Changing a minibinder against a bacterial phosphoribosyltransferase

The target is a bacterial phosphoribosyltransferase, possibly one domain of the full protein. Its site combines a helical surface and neighbouring loops, offering hydrophobic side chains, exposed backbone and several arginines. The binder has 90 residues in three helices. Everything said here about structures and binding comes from computed predictions, not measurements.

Target sequence: MRIISESEFAARIRALLADTRPNVGSVTGPGRSGAIAAVYASHILGVPFIPYGSKVPTHLGSLLIIDTAMESGATLRKAERRYAEASPVVLACYEEPPRVAFWYEARKPQRYRHENDNGPMWEVA

Starting binder sequence: QEELEKEVRKMISAFRSRAKDFEDEAEEAEENKEEYSEEDEEYLEIMAEALDILANLYSEELESLAKGGDEEELEKLLKHMEETHKSFNQ

Predicted starting complex, target first:
Amino acid sequence: MRIISESEFAARIRALLADTRPNVGSVTGPGRSGAIAAVYASHILGVPFIPYGSKVPTHLGSLLIIDTAMESGATLRKAERRYAEASPVVLACYEEPPRVAFWYEARKPQRYRHENDNGPMWEVA
Amino acid sequence: QEELEKEVRKMISAFRSRAKDFEDEAEEAEENKEEYSEEDEEYLEIMAEALDILANLYSEELESLAKGGDEEELEKLLKHMEETHKSFNQ
């Protein structure tokens, strides 16, 4: 199975945003895949990331709701309804769940922040 | 410029600290099913992961901007980080 690297994922999101040029002031995403996509979109667009479920600062403009792939669409429709007051724009990076894994799926460093067995969990230098 | 770099590093540290807070609570959620649902644990894990990725991205951007001496861009970065950090600190 092919694994999409962090850099390839970032490049795909950058291309999506360059093509669609959403006019938004903040970004969120449902679930793990949505949150990760939203983090990269936030960084690329230079607008705040909002944890899904939190209040959106509507004075900043419209909200981008982004996800990696659309499965049934139910999750994104629920998200859009939840944030209707923020005039949401909805994007998905893939039209269908791809038959690939992402770096965060193949490797899950969520409980332990040690990339080396002997290092502190903040060590990345 | 050194003051802005110091403030950005403090903010990166705050993101990583908050990620650790979410991670610790997710660990408790796994052990305490009476107070936490499976969705609670998953949400906490997602927030910790998101904060760590943000901290990594901001750290890379700081390194680049500091090297270039871009004071204006450092100020913009700090502003965005503060807004995003607020969204996690309810």

At the outset, the binder's second helix lays Ile53, Leu54 and Leu57 across target Ile36, Val39, Tyr40 and His43. Its third helix follows the loop around target Phe49, and its glutamates pair with target Arg32 and Arg111. Each step makes one or more replacements in the current lead, initially this design, and is compared with it.

In step 1, E49A leaves predicted binding about the same. The second-helix glutamate loses its salt bridge to target Arg32, but binder Glu45 takes over the pairing, which may cover the loss. The lead stays.

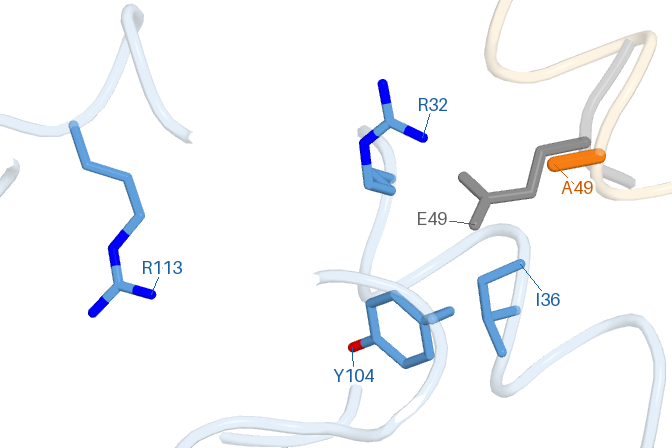
E49A beside target Arg32 and Ile36, with the old side chain gray, the new one orange and target residues blue. Each close-up shows one of several predicted models, with close polar atoms joined by dashes; only those that persist from model to model count as bonds in the text.

Step 2 combines E30R and L57Y, giving a far poorer predicted binder that is dropped. On the first helix, position 30 loses its salt bridge to target Arg111 and now shares its charge. Tyr57 keeps the leucine's contact with target His43, but both it and binder Ile53 lose target Tyr40. Either the charge reversal or the bulky ring could be responsible.

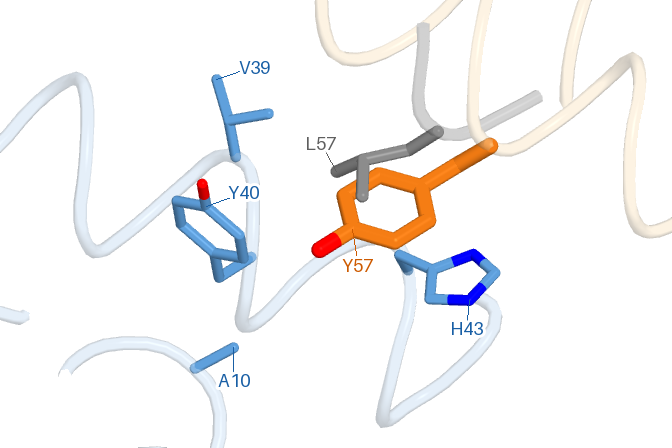
L57Y with target Val39, Tyr40 and His43.

With E30D, D52G and T84A, step 3 yields a poorer predicted binder, also discarded. Asp30 preserves the bridge to target Arg111. Thr84, on the third helix, packed against target Phe49 and hydrogen-bonded to its backbone, whereas alanine only grazes that loop. Position 52 has no steady target contact either way, though glycine may weaken its helix.

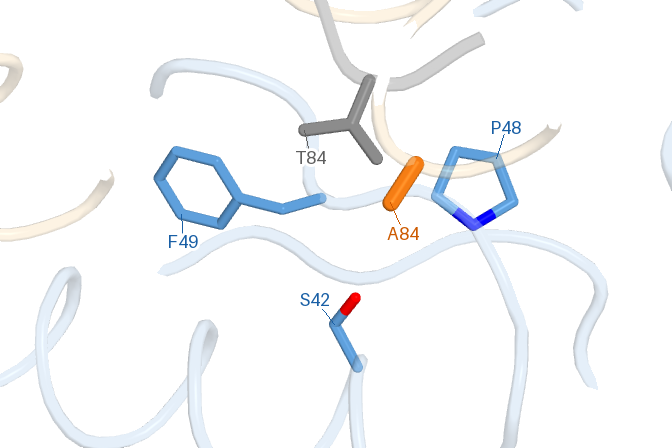
T84A near target Pro48 and Phe49.

I53L, in step 4, makes a better predicted binder and becomes the current lead. Isoleucine touched target Ile36, Val39 and Tyr40; leucine keeps Ile36 and reaches Trp103 instead. Branching farther from the backbone probably lets it fit this hydrophobic patch more comfortably. Binder Glu83 also gains a hydrogen bond to target His59.

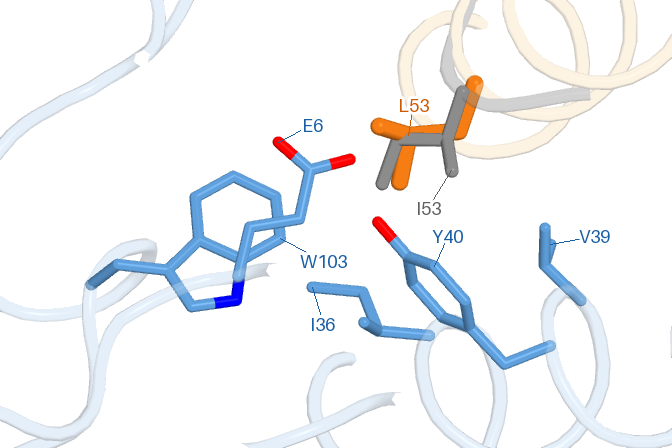
I53L among target Ile36, Val39, Tyr40 and Trp103.

Step 5 tries E23W and E61Q, with no real change in predicted binding, so neither is kept. Trp23 trades a salt bridge to target Arg111 for packing along Pro109 to Arg111, while binder Glu27 picks up the bridge. Gln61 engages target His43 as glutamate did, suggesting that this contact needs no charge.

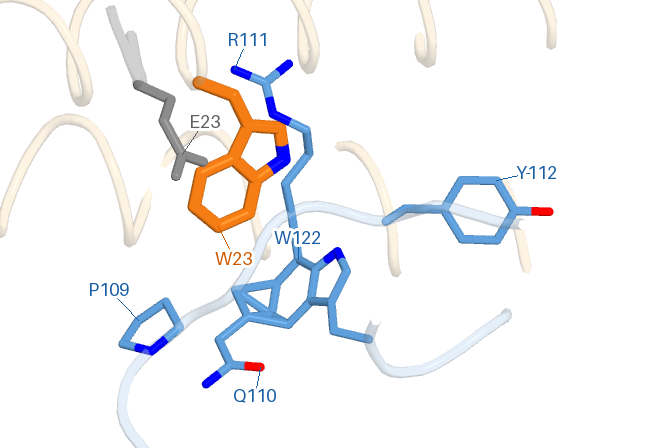
E23W beside target Pro109, Gln110 and Arg111.

Step 6 brings K20E and H80Q, and this better predicted binder takes over as the current lead. Lys20 had no steady target contact, whereas glutamate packs against target Arg111 and complements its charge. On the third helix, His80 hydrogen-bonded to target Ser42 and the backbone of Val47; glutamine's flexible amide bonds to the backbone of both, though it gives up packing on Pro48. This comparison cannot divide the credit.

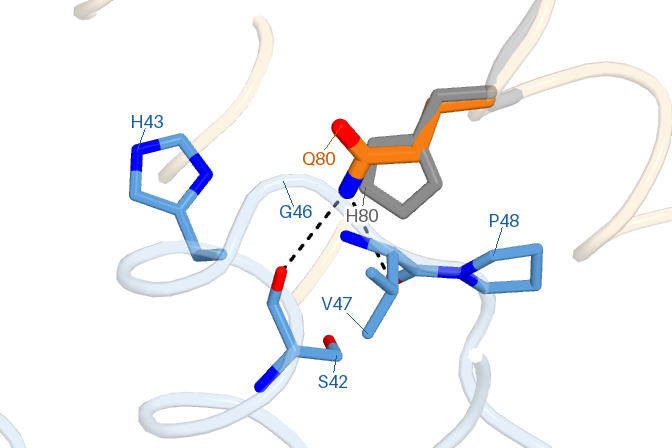
H80Q with target Ser42, Gly46, Val47 and Pro48.

Predicted binding holds level with E60S in step 7. Neither side chain makes steady contact with the target from this second-helix position, and the lead is unchanged.

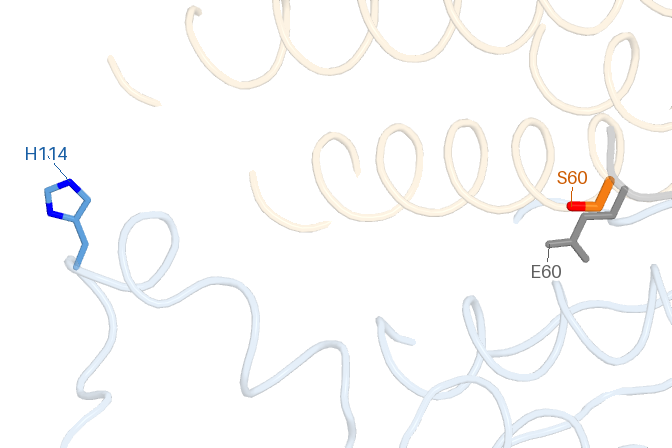
E60S near target His114.

A50S, E61R and M81R make step 8 a far poorer predicted binder, which is set aside. Ser50 still packs on target Phe49, placing a polar group against a hydrophobic ring. Arg61 retains target His43 and adds a bond to its backbone. Met81 had no steady target contact, and arginine merely brushes His43. The binder shifts, and its third helix loses hydrogen bonds to target Ser42, Phe49 and His59.

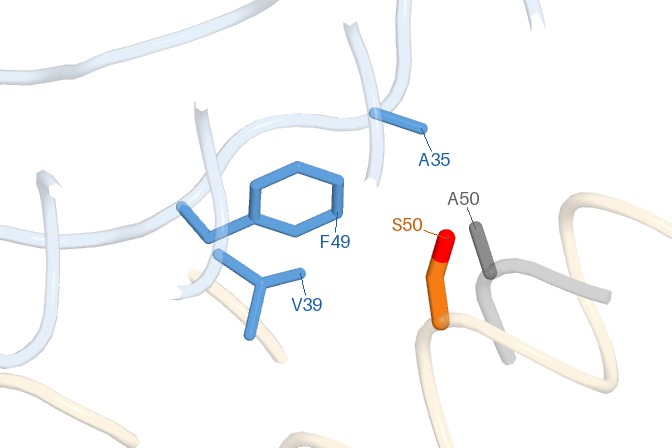
A50S beside target Ala35, Val39 and Phe49.

Step 9 takes E61R alone and gives an equally good predicted binder, so the lead stands. Arginine again bonds to target His43 and its backbone, and in a shifted pose binder Glu30, Glu41 and Glu45 pair with target Arg111. Suspicion for the previous loss moves to A50S or M81R.

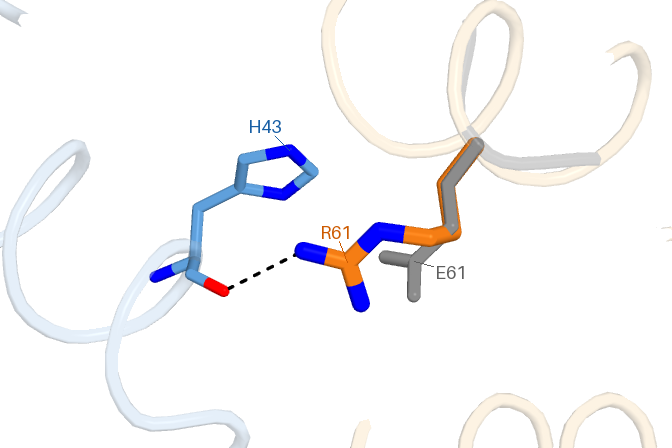
E61R near target His43, with the old binder laid onto the new pose.

Pairing E60S with M81R in step 10 produces a far poorer predicted binder, and the pair is rejected. Neither position holds the target before or after. Since E60S alone was harmless, M81R is the likely cause. Methionine may help pack the binder's own helices, a job that charged arginine would do badly.

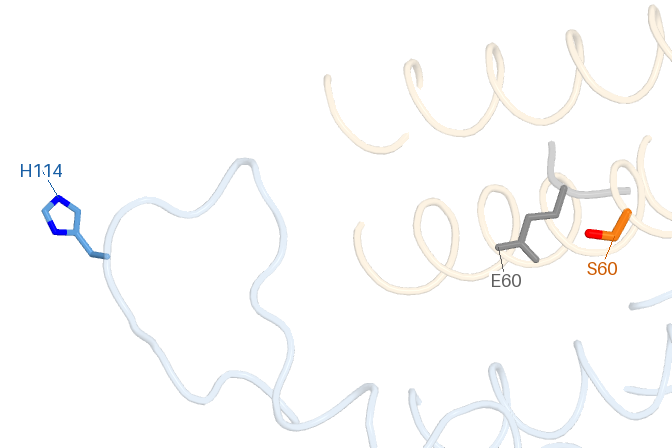
E60S near target His114.

In step 11, E20Q is neither a better nor a poorer predicted binder, and Glu20 stays. Glutamine gives up the packing and salt bridge with target Arg111. That contact thus seems dispensable, hinting that the gain in step 6 came from Gln80 or from removing the lysine.

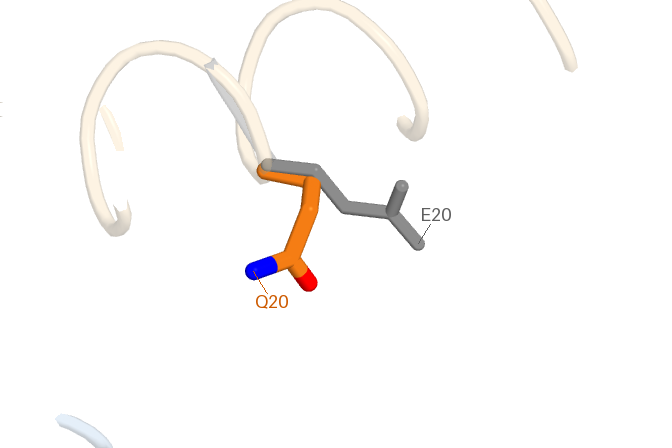
E20Q, with the old binder laid onto the new pose and no target residue close enough to draw.

Step 12 joins E20Q, E63A and M81R; the result is a far poorer predicted binder and goes no further. Position 20 again releases target Arg111, a loss already tolerated. Positions 63 and 81 have no steady target contact in either form, but the bond from binder Glu83 to target His59 disappears.

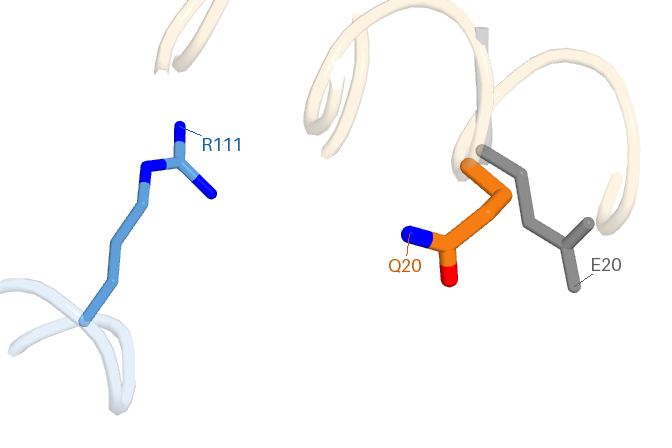
E20Q near target Arg111.

E63A and M81R, in step 13, also make a far poorer predicted binder and are discarded. Neither residue engages the target, and the bond to target His59 is lost again. Direct contacts do not explain the drop, but M81R recurs across these losses, consistent with a structural role for methionine.

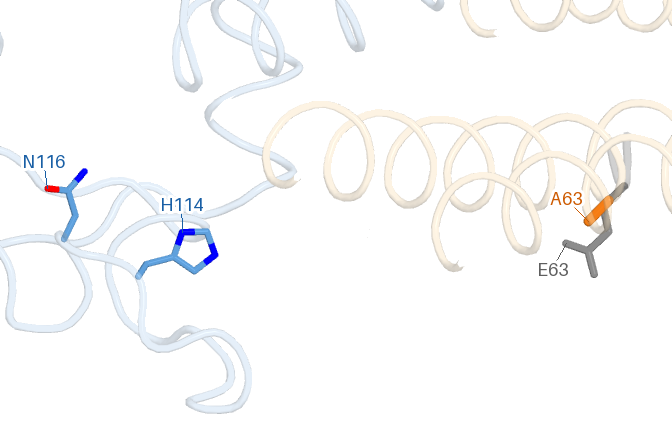
E63A near target His114 and Asn116.

Step 14, E83I, leaves predicted binding essentially unchanged and is not adopted. Isoleucine keeps the packing on target Pro48 and swaps the His59 hydrogen bond for hydrophobic contact with Leu60. Losing that bond is therefore unlikely to explain the M81R results by itself.

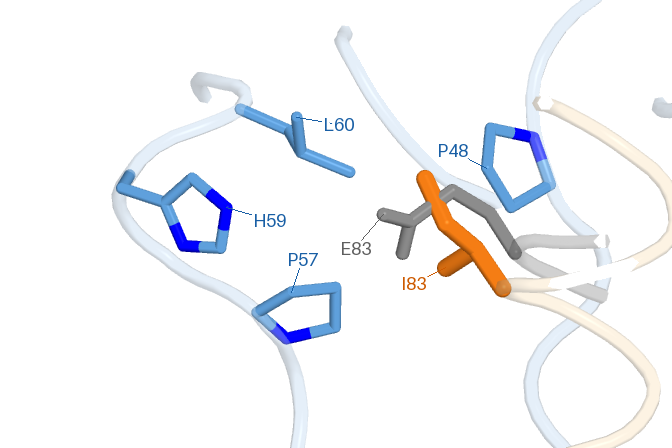
E83I among target Pro48, His59 and Leu60.

With E3P, S17E and E45M, step 15 gives a better predicted binder, now the current lead. Positions 3 and 17, on the first helix, have no steady target contact before or after. Glu45 packed on target Pro109, and methionine extends that contact to Gln110. A flexible, nonpolar side chain plausibly suits the proline ring, although the other replacements could contribute through the binder's fold.

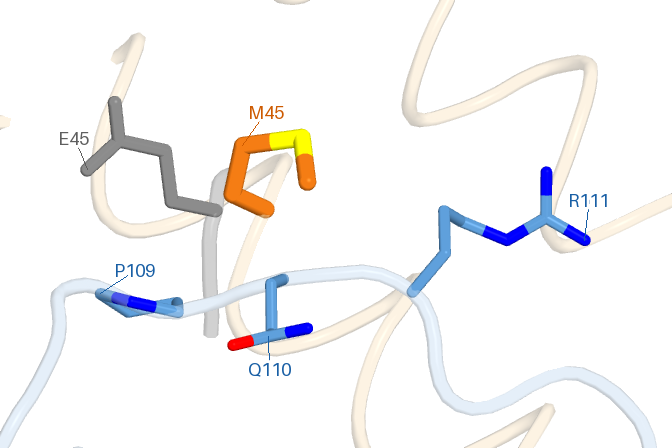
E45M beside target Pro109, Gln110 and Arg111.

Step 16 introduces E42R, E49D and L57P, a far poorer predicted binder that is abandoned. No reliable placement on the target emerges, so new contacts cannot be read. In the lead, Glu42 grazes target Pro109, Glu49 pairs with Arg32 and grips the Pro109 to Tyr112 loop, and Leu57 packs on Tyr40 and His43. Proline may break the second helix, and the shorter aspartate may fall short of its partners.

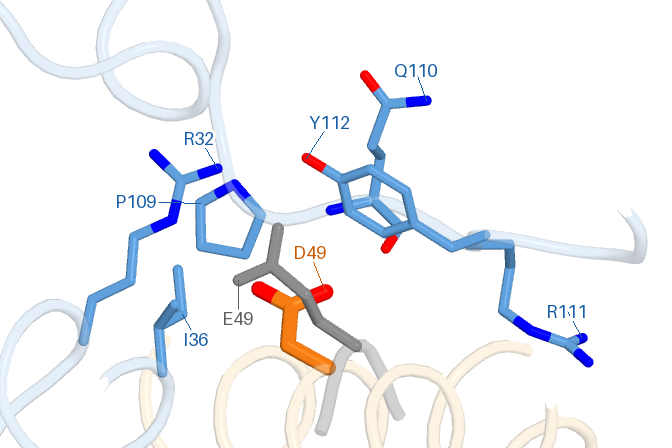
E49D with target Arg32, Pro109, Gln110 and Tyr112, the variant laid onto the earlier design's pose.

R16K in step 17 makes a comparable predicted binder, and Arg16 is retained. Lysine preserves the hydrogen bond to the backbone of target Tyr112, and its own backbone bonds to Arg111. Either long, basic side chain appears to serve.

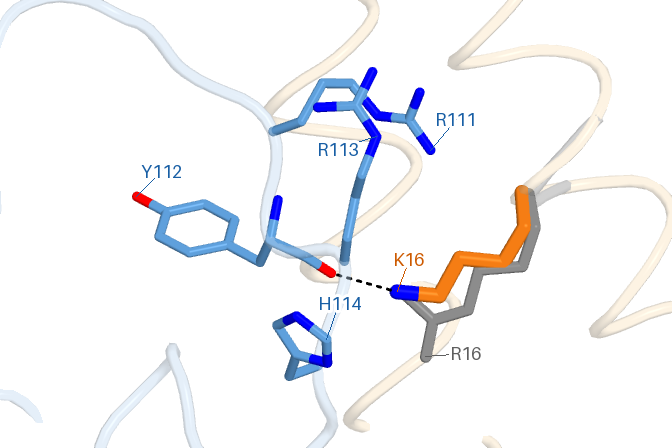
R16K beside target Arg111, Tyr112 and Arg113.

Step 18 combines E42Q, E49Y and L57M into a poorer predicted binder, which is not kept. Gln42 loses a faint contact, while Met57 adds target Val39 to the leucine's partners. Tyr49 gives up target Arg32 and the Pro109 loop for Ile36, and as the pose shifts, binder Leu53 leaves target Trp103. Unlike in step 1, there is no Glu45 to take over Arg32, which may make Glu49 more important.

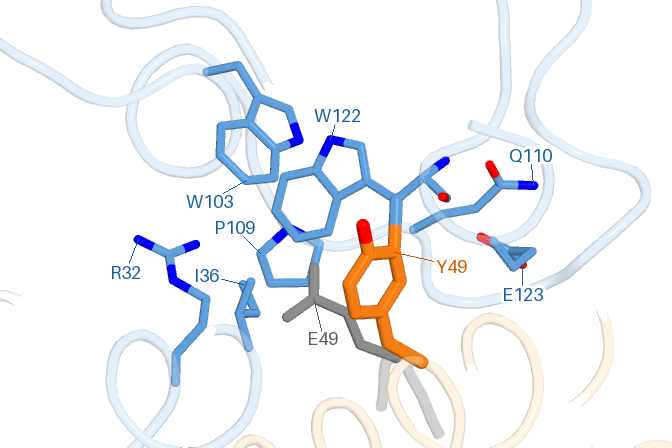
E49Y with target Arg32, Ile36, Trp103 and Pro109.

For S59T, in step 19, predicted binding stays about the same. Neither small hydroxyl side chain holds the target from this second-helix position, and serine remains.

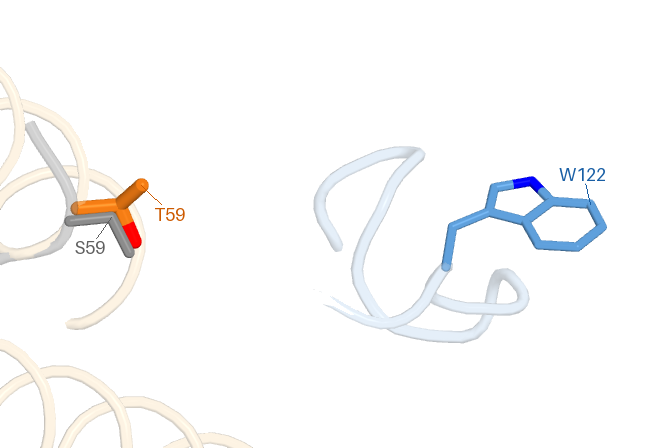
S59T near target Trp122.

The best design is the lead from step 15, carrying E3P, S17E, K20E, E45M, I53L and H80Q. It is a far better predicted binder than the start, with a confidently modelled interface.

Final binder sequence: QEPLEKEVRKMISAFRERAEDFEDEAEEAEENKEEYSEEDEEYLMIMAEALDLLANLYSEELESLAKGGDEEELEKLLKQMEETHKSFNQ

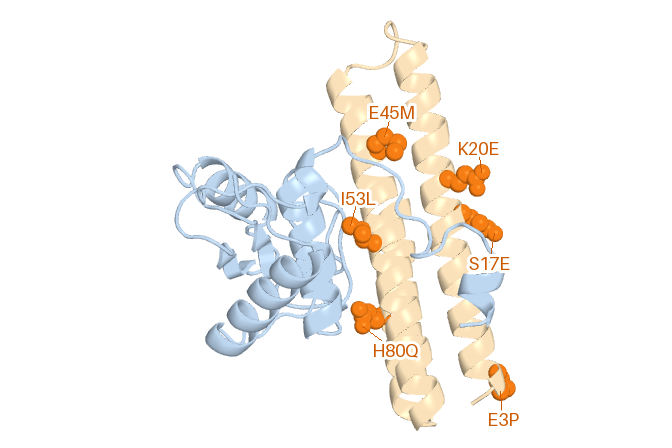
The whole final complex, with the target pale blue, the binder pale orange and side chains that differ from the start as orange spheres.

The predictions favor a hydrophobic second helix: binder Leu53 against target Trp103 and Tyr112, Leu54 against Val39 and Phe49, Leu57 against Tyr40 and His43, and Met45 and Ile46 against Pro109. Of these, only Leu53 shows a benefit in isolation. Along the target's Gly46 to Pro51 loop, they favor backbone hydrogen bonds from binder Gln80, Thr84 and Ser87, with aromatic packing from Phe88. Acidic side chains meet the target's arginines, with binder Glu49 facing Arg32, and Glu23 and Asp52 facing Arg111, although individual bridges can be expendable. Binder positions 16, 61 and 83 tolerate alternatives.

The predictions argue most consistently against arginine in place of binder Met81, despite its lack of steady target contact. On evidence from combined replacements, they also discourage proline or tyrosine at 57, shrinking Thr84, a positive charge at 30, and giving up Glu49 when no neighbouring acid can reach target Arg32.